# Fitting a nanobody to glutaredoxin 3

How can one binder satisfy a surface that mixes oily side chains, charged groups and exposed backbone? Covering the oily parts is usually favorable, but every polar group taken out of water needs a new partner. That was the problem posed by a patch of helices and loops on glutaredoxin 3 from Alphaproteobacteria.

The target sequence: MQIEIFTGPGCGYCERAKALLTRRGLDFRERDMSDPAVRAEFAERLPRQKAIPQIFIDGAHIGGFEDLEIRLG

The starting nanobody: QVQLVQSGGGLVQAGGSLRLSCAASVRLSSKDYMGWYRQAPGKQRELVADISGDGRTNYADSGKGRFTISRDNAKNTVYLQMNRLKPEDTAVYYCHALLFGDPSLFAWGQGTQVTVSS

Structure prediction before any mutation:
Amino acid sequence: MQIEIFTGPGCGYCERAKALLTRRGLDFRERDMSDPAVRAEFAERLPRQKAIPQIFIDGAHIGGFEDLEIRLG
Amino acid sequence: QVQLVQSGGGLVQAGGSLRLSCAASVRLSSKDYMGWYRQAPGKQRELVADISGDGRTNYADSGKGRFTISRDNAKNTVYLQMNRLKPEDTAVYYCHALLFGDPSLFAWGQGTQVTVSS
Repeated sequence: MQIEIFTGPGCGYCERAKALLTRRGLDFRERDMSDPAVRAEFAERLPRQKAIPQIFIDGAHIGGFEDLEIRLG
Repeated sequence: QVQLVQSGGGLVQAGGSLRLSCAASVRLSSKDYMGWYRQAPGKQRELVADISGDGRTNYADSGKGRFTISRDNAKNTVYLQMNRLKPEDTAVYYCHALLFGDPSLFAWGQGTQVTVSS
């Protein structure tokens, strides 16, 4: 299971999402939006999204924190 | 809510210049970003330039040395000066703002067409 999460500074839902993944023993790759390369990639992959976090599992876009909660049940 | 209002753009001959403006409805903090992305037909939206609330700039390679981003804090406005324009710069240019926080807020402007003729 390969998990990516787009995050940024001061983002409480991002911290909650990372905490949830950690509690479930799931490794993830954090993509910090303070990096301009990450911002460019976000705009390319998710041009209609207006929030962080955004999560991918095995290359499929899951959504934000609430979507991750539902997925991990 | 963050609203972004763009102005500028249009048709220009190769070698010409244009200045894009984008006014934000809210003040940016030091860690926030405003700037421009562009999207040509059949292409993905790409970052052109952005500037942080504390003035740090970032430029994509495609416009580096030709484009300058700046801001006027009193007007909550950023400017993109585009010089020595090429036909390859033809695209819709979108102003973008990213306000980090809880929640973080993203905003896009309405888009403005820039067309560079040979």

All structures and outcomes here came from comparing computer predictions, and none was measured. Each mutant was judged against its parent, the best design up to that point. Substitutions were always in the nanobody, and the residues they touched belonged to the target. Numbering is sequential along each chain.

## 1. Positions 50 and 100

The first mutant had tryptophan in place of Asp50 and leucine in place of Phe100. Asp50, in CDR2, had formed a salt bridge with the target's Arg39, while Phe100, in CDR3, lay against Gly8, Pro9, Met33 and Ile52. Predicted binding was far weaker. No reliable pose emerged, so the lost charge pair was only a suspect.

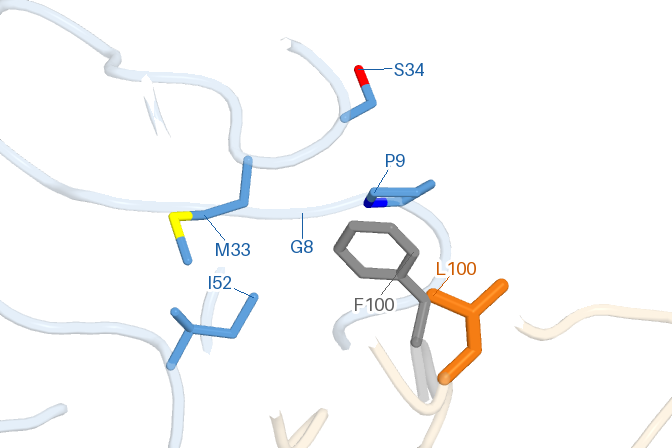
Leucine (orange) in place of Phe100 (gray), with target residues including Pro9, Met33 and Ile52 in blue. Only one of the repeated predictions is pictured each time, with dashes for its possible hydrogen bonds; a bond that most other predictions lack is treated as absent in the text.

## 2. Positions 33 and 50

Next came proline in place of Tyr33, in CDR1, and serine in place of Asp50. Both original residues had touched Arg39. The result was much weaker predicted binding, with no dependable structure. Plausibly, the arginine missed its aromatic neighbor, its countercharge, or both.

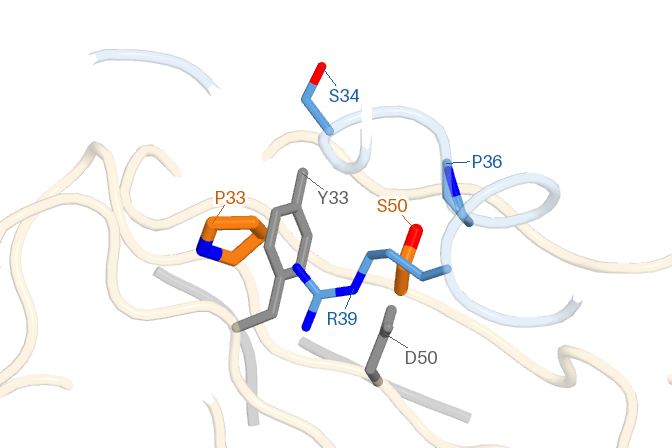
Proline in place of Tyr33 and serine in place of Asp50, near the target's Pro36 and Arg39.

## 3. Positions 33 and 106

This mutant carried aspartate in place of Tyr33, beside Arg39, and tryptophan in place of Phe106, a CDR3 residue nestled among Met33, Phe42, Lys50, Ala51 and Ile52. Predicted binding weakened sharply. The pose was uncertain, though the larger ring may have been hard to accommodate.

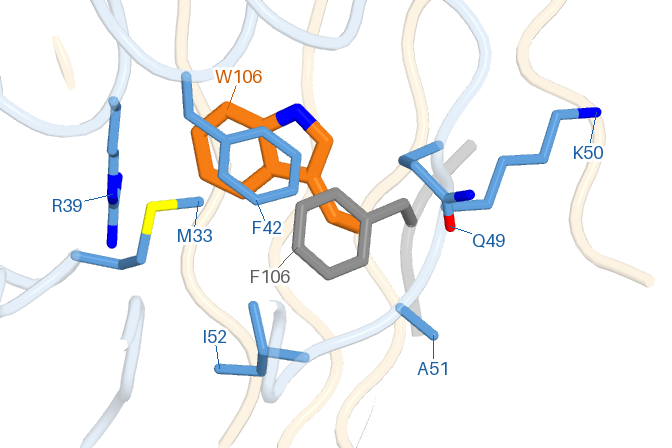
Tryptophan in place of Phe106, with the target's Met33, Phe42 and Lys50.

## 4. Positions 101 and 104

Within CDR3, tryptophan went in place of Gly101, which had grazed Pro9, Gly10 and Cys11, and valine in place of Ser104, which had rested on Ile52. Binding was predicted to be weaker. The nanobody could not be placed reliably, so crowding remained a guess.

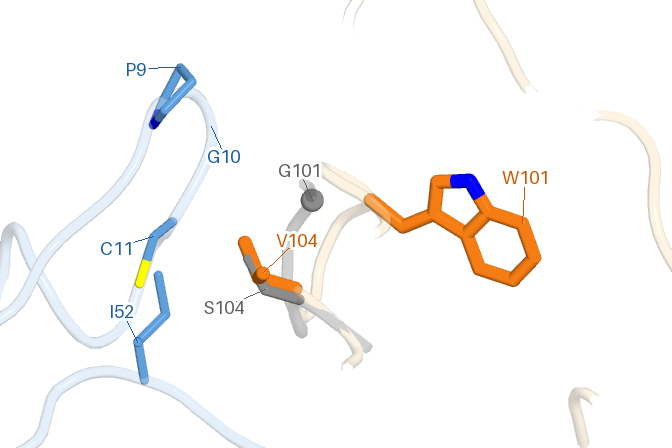
Tryptophan in place of Gly101 and valine in place of Ser104, near the target's Pro9, Cys11 and Ile52.

## 5. Positions 33 and 100

Two earlier substitutions now met: aspartate in place of Tyr33, the neighbor of Arg39, and leucine in place of Phe100, which had reached both Pro9 and Ile52. Predicted binding came out far weaker. Losing aromatic surface could have been responsible, but there was no trustworthy pose to inspect.

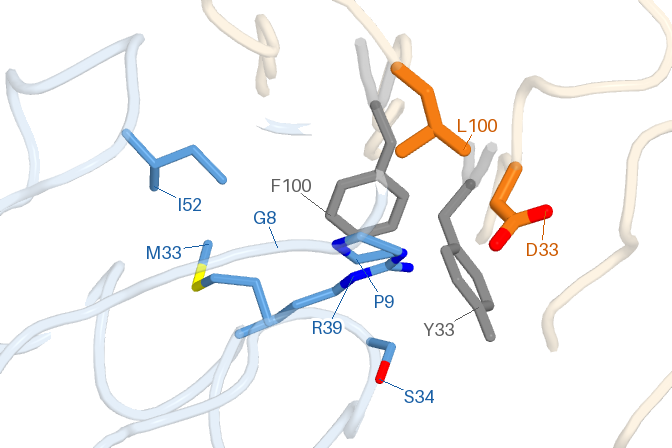
Aspartate in place of Tyr33 and leucine in place of Phe100, with the target's Pro9, Met33 and Arg39.

## 6. Positions 50 and 104

Here threonine stood in place of Asp50, the partner of Arg39, and aspartate in place of Ser104, next to Ile52. The pair made predicted binding much weaker and left the pose unresolved. One reading was that an acid had left a favorable site while another appeared at an oily one.

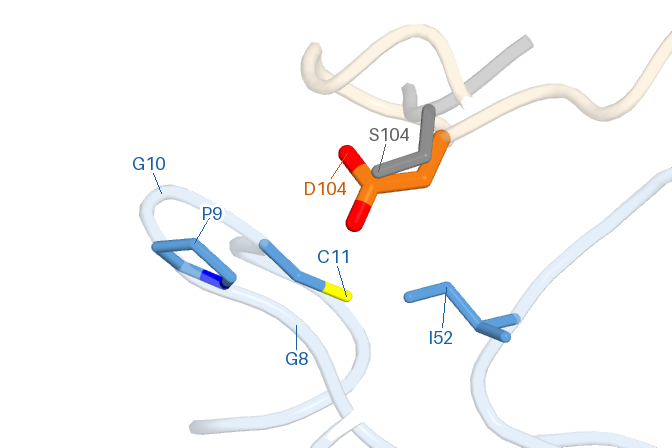
Aspartate in place of Ser104, near the target's Cys11 and Ile52.

## 7. Positions 100 and 106

What about valine in place of Phe100, with tyrosine in place of Phe106? Both phenylalanines had leaned on Met33 and Ile52. Predicted binding was far weaker, so the starting design remained the parent. Without a credible structure, lost packing could not be separated from an awkward new hydroxyl.

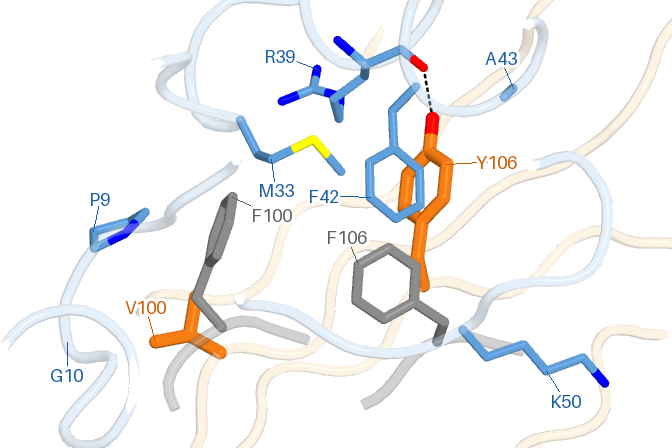
Valine in place of Phe100 and tyrosine in place of Phe106, with the target's Pro9, Met33 and Phe42.

## 8. Positions 105 and 106

The next mutant had glutamate in place of Leu105, which had no lasting target contact, and leucine in place of Phe106, in the pocket by Phe42. Predicted binding was stronger, and this became the parent.

Leu106 gave up Met33 and Ile52 but kept Phe42, Lys50 and Ala51, and its backbone hydrogen-bonded to that of Lys50. Glu105 just brushed the same lysine. A smaller side chain may have let the backbones meet, or charge attraction may have helped.

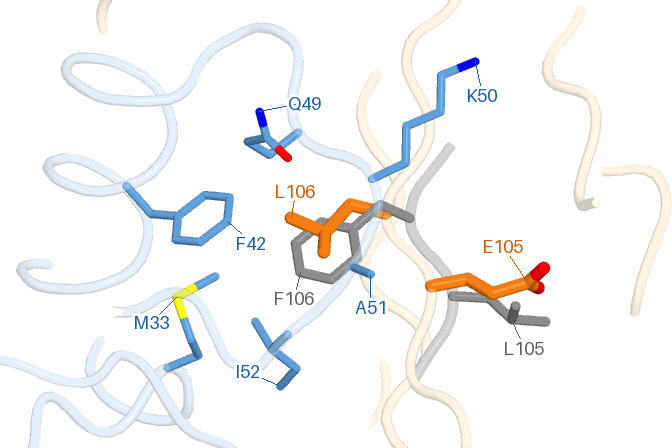
Glutamate in place of Leu105 and leucine in place of Phe106, with the target's Phe42, Lys50 and Ala51.

## 9. Positions 104 and 106

The new parent received glutamine in place of Ser104, beside Ile52, and tyrosine in place of Leu106, against Phe42, Lys50 and Ala51. Much weaker predicted binding followed, with no convincing pose. Both substitutions added bulk, perhaps more than the interface could hold.

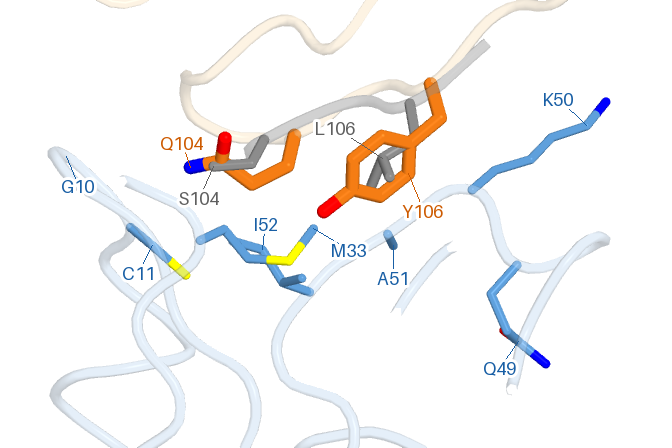
Glutamine in place of Ser104 and tyrosine in place of Leu106, near the target's Lys50, Ala51 and Ile52.

## 10. Positions 58 and 103

Histidine went in place of Asn58, a CDR2 residue touching Pro36, and lysine in place of Pro103, a CDR3 residue with no steady partner. Predicted binding strengthened, and both were carried forward.

His58 stayed on Pro36, while Lys103 reached Tyr13. The nanobody's Asp102 also settled against Tyr13, forming backbone hydrogen bonds with it and Gly12. Removing proline may have freed the loop, although the histidine could have contributed too.

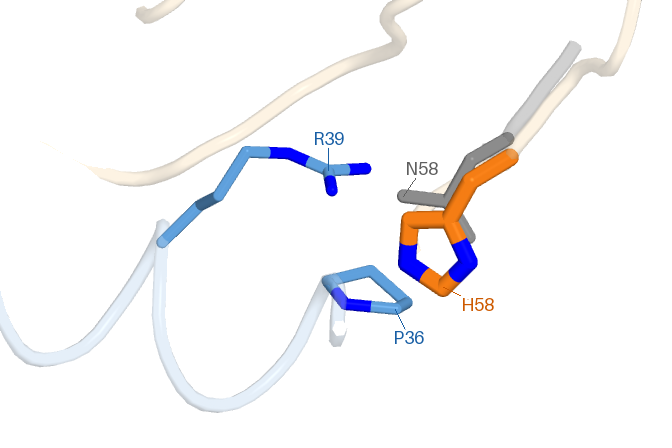
Histidine in place of Asn58, with the target's Pro36 and Arg39.

## 11. Position 100

Leucine in place of Phe100 now appeared alone, where the ring had spanned Gly8, Pro9, Met33 and Ile52. Predicted binding was weaker than the parent's. Leucine reached only Gly8 and Pro9, and among other shifts the nanobody's Lys31 left Pro9. Being hydrophobic was apparently not enough without the ring's reach.

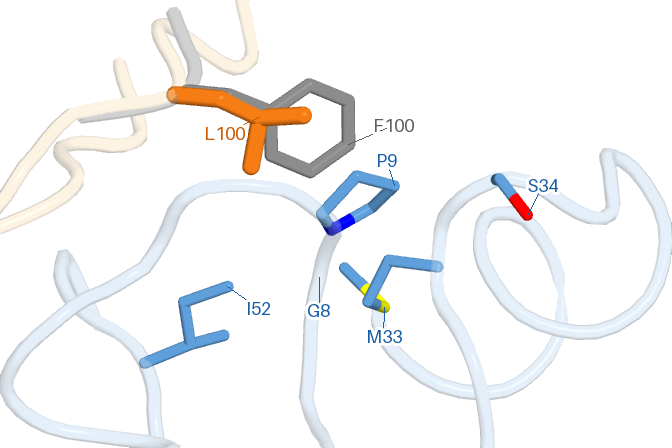
Leucine in place of Phe100, with the target's Gly8, Pro9, Met33 and Ile52.

## 12. Positions 100 and 102

Leucine in place of Phe100 returned at that same patch, joined by glycine in place of Asp102, which had hydrogen-bonded to Gly12 and Tyr13. This time predicted binding was far weaker. Leu100 held only Pro9, Gly102 made no steady contact, and the nanobody's Lys103 lost Tyr13. The extra loss suggested that aspartate had helped keep the loop seated.

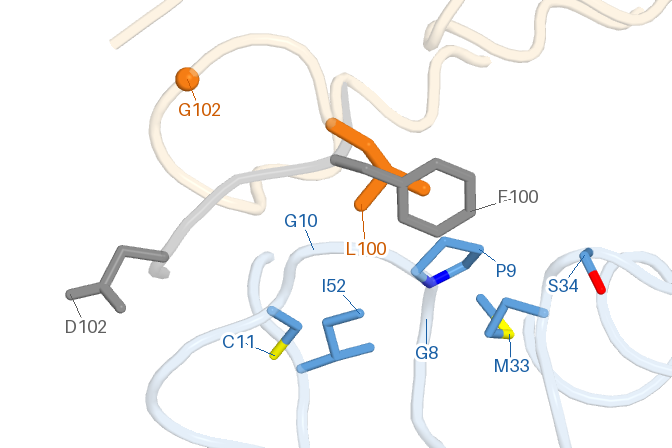
Leucine in place of Phe100 and glycine in place of Asp102, near the target's Pro9, Gly10 and Met33.

## 13. Position 105

Methionine was put in place of Glu105, which had only skimmed Lys50. The mutant was predicted to bind more weakly. Methionine skimmed Lys50 too, so contacts did not explain the difference. Attraction between opposite charges, which needs no tight packing, might have.

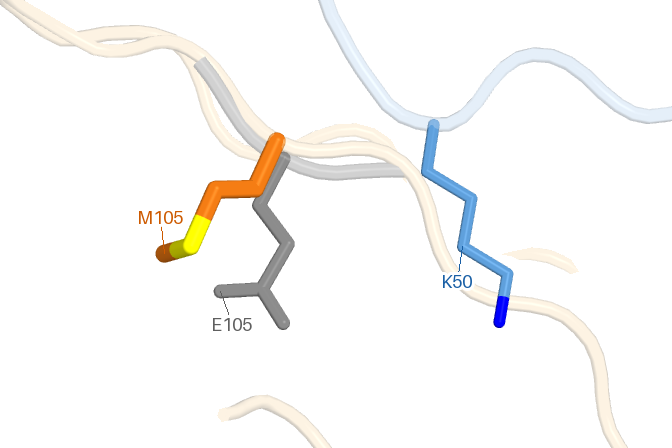
Methionine in place of Glu105, beside the target's Lys50.

## 14. Position 104

Then came arginine in place of Ser104, the small residue against Ile52. Predicted binding weakened greatly. Arginine touched Tyr13 and hydrogen-bonded to the backbone of Ile52, but the nanobody's Asp102 lost its hydrogen bonds to Gly12 and Tyr13. The long side chain seemed to gain contacts at its neighbor's expense.

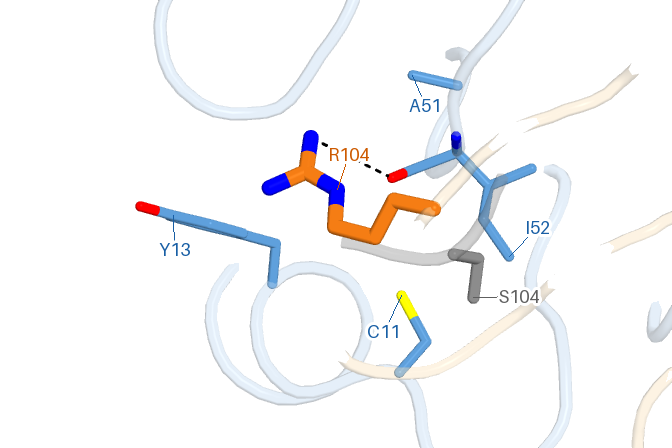
Arginine in place of Ser104, with the target's Tyr13 and Ile52.

## 15. Positions 50 and 101

This mutant had arginine in place of both Asp50, which had paired with Arg39, and Gly101, which had lightly touched the stretch from Pro9 to Gly12. Binding was computed to be far weaker. No reliable pose was found, though repulsion between the nanobody's Arg50 and the target's Arg39 was a reasonable suspicion.

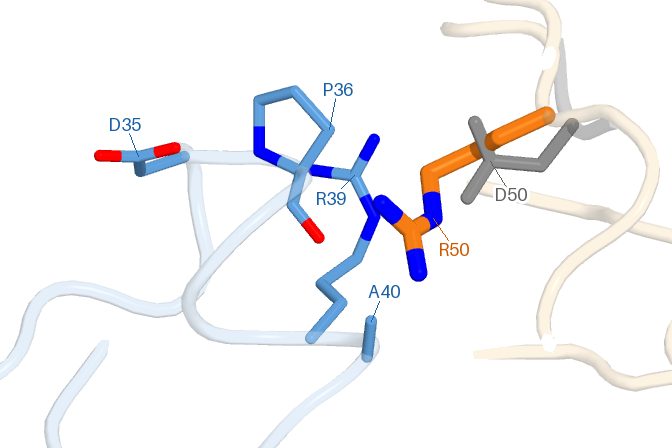
Arginine in place of Asp50, overlaid on the parent's pose, near the target's Asp35, Pro36 and Arg39.

## 16. Position 103

Glutamate in place of Lys103 reversed the charge of a residue lying on Tyr13. Weaker predicted binding resulted. Glutamate kept that contact and even added a backbone hydrogen bond with Ile52, so the contacts left the loss unexplained.

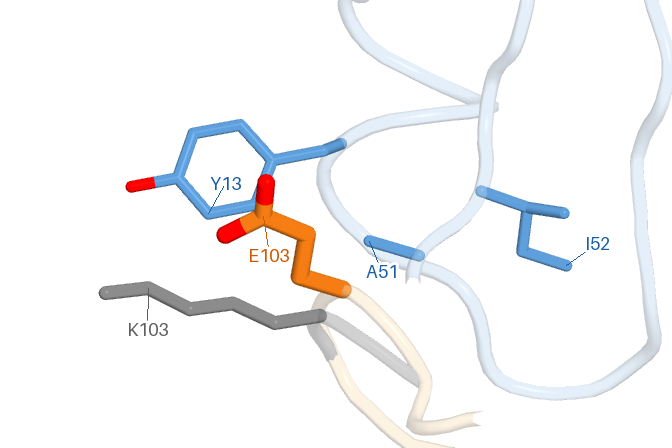
Glutamate in place of Lys103, with the target's Tyr13, Ala51 and Ile52.

## 17. Position 106

Glutamine went in place of Leu106, which had touched Phe42, Lys50 and Ala51. Predicted binding grew stronger, making this mutant the parent.

Glutamine kept the Phe42 contact and the backbone bond with Lys50, and added hydrogen bonds to the backbone of Leu46 and Gln49. Its amide probably satisfied polar groups that leucine could not. Elsewhere in the nanobody, Tyr33 gained a hydrogen bond to Arg39, while Tyr37 lost its bond to that residue and Asp102 loosened its hold on Gly12 and Tyr13.

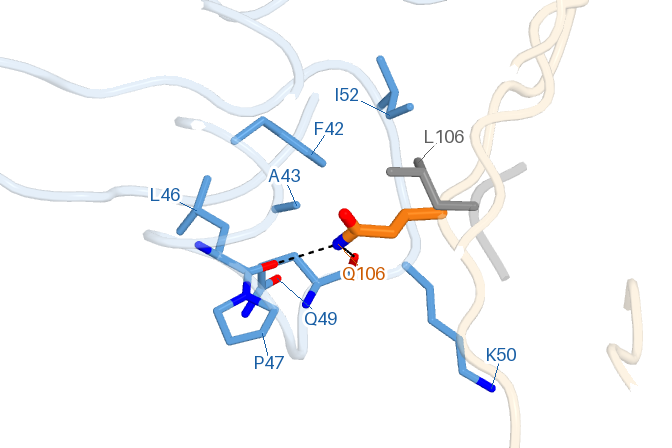
Glutamine in place of Leu106, with the target's Phe42, Leu46, Gln49 and Lys50.

## 18. Positions 31 and 104

Arginine stood in place of Lys31, a CDR1 residue on Pro9, and isoleucine in place of Ser104, which by now touched Cys11 and shared a backbone hydrogen bond with Ile52. Predicted binding was much weaker.

Arg31 kept Pro9. Ile104 touched Met33, Ala51 and Ile52 but lacked the backbone bond, and the nanobody's Leu98, Phe100 and Gly101 all lost contacts. The branched side chain may have displaced the loop, though it was not tested alone.

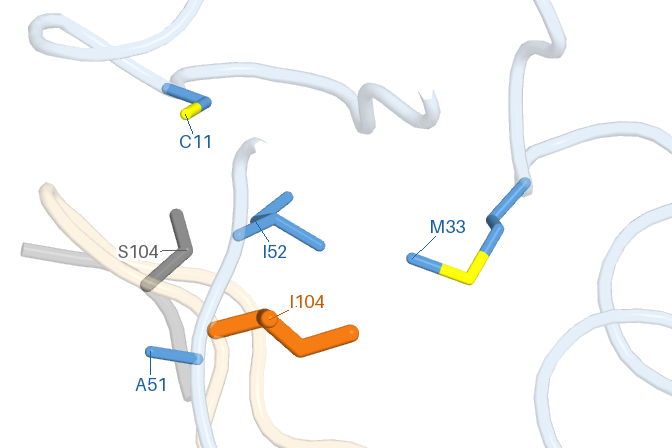
Isoleucine in place of Ser104, with the target's Cys11, Met33 and Ile52.

## What the target wanted

The best design was mutant 17, with far stronger predicted binding than the start. It carried His58, Lys103, Glu105 and Gln106.

Its sequence: QVQLVQSGGGLVQAGGSLRLSCAASVRLSSKDYMGWYRQAPGKQRELVADISGDGRTHYADSGKGRFTISRDNAKNTVYLQMNRLKPEDTAVYYCHALLFGDKSEQAWGQGTQVTVSS

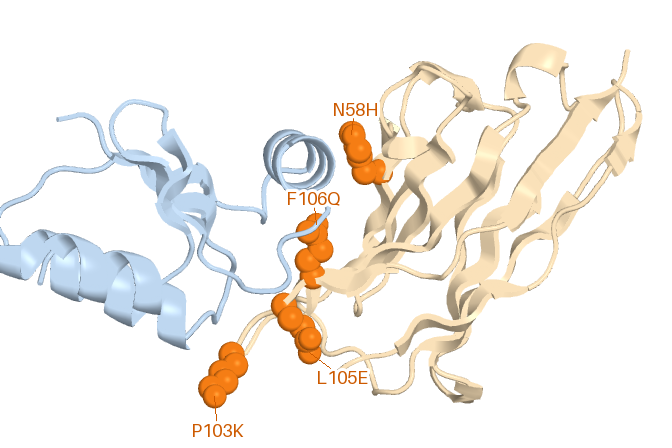
The final complex, with the target pale blue, the nanobody pale orange and the substituted side chains as orange spheres.

The predictions favored a CDR3 that lay close enough to hydrogen-bond with the target's backbone at Gly12, Tyr13, Lys50 and Ile52. Single substitutions gave the clearest preferences: phenylalanine at 100 to span Pro9, Met33 and Ile52, a small serine at 104, and glutamine at 106 to reach exposed backbone. Lysine was preferred to glutamate at 103, and glutamate to methionine at 105, while Asp102 appeared to steady the loop.

Around the target's Arg39, the predictions favored keeping the nanobody's aromatic Tyr33 and acidic Asp50, although these, like Gly101 and position 58, were only changed in pairs. The framework residues Tyr37, Leu47 and Trp108 covered the nearby helix and went untested.

The choices to avoid, by these predictions, were a smaller side chain at 100, added bulk at 101 or 104, larger rings at 106, and loss of the acid at 50. A new contact was of little use when it cost the loop its backbone hydrogen bonds.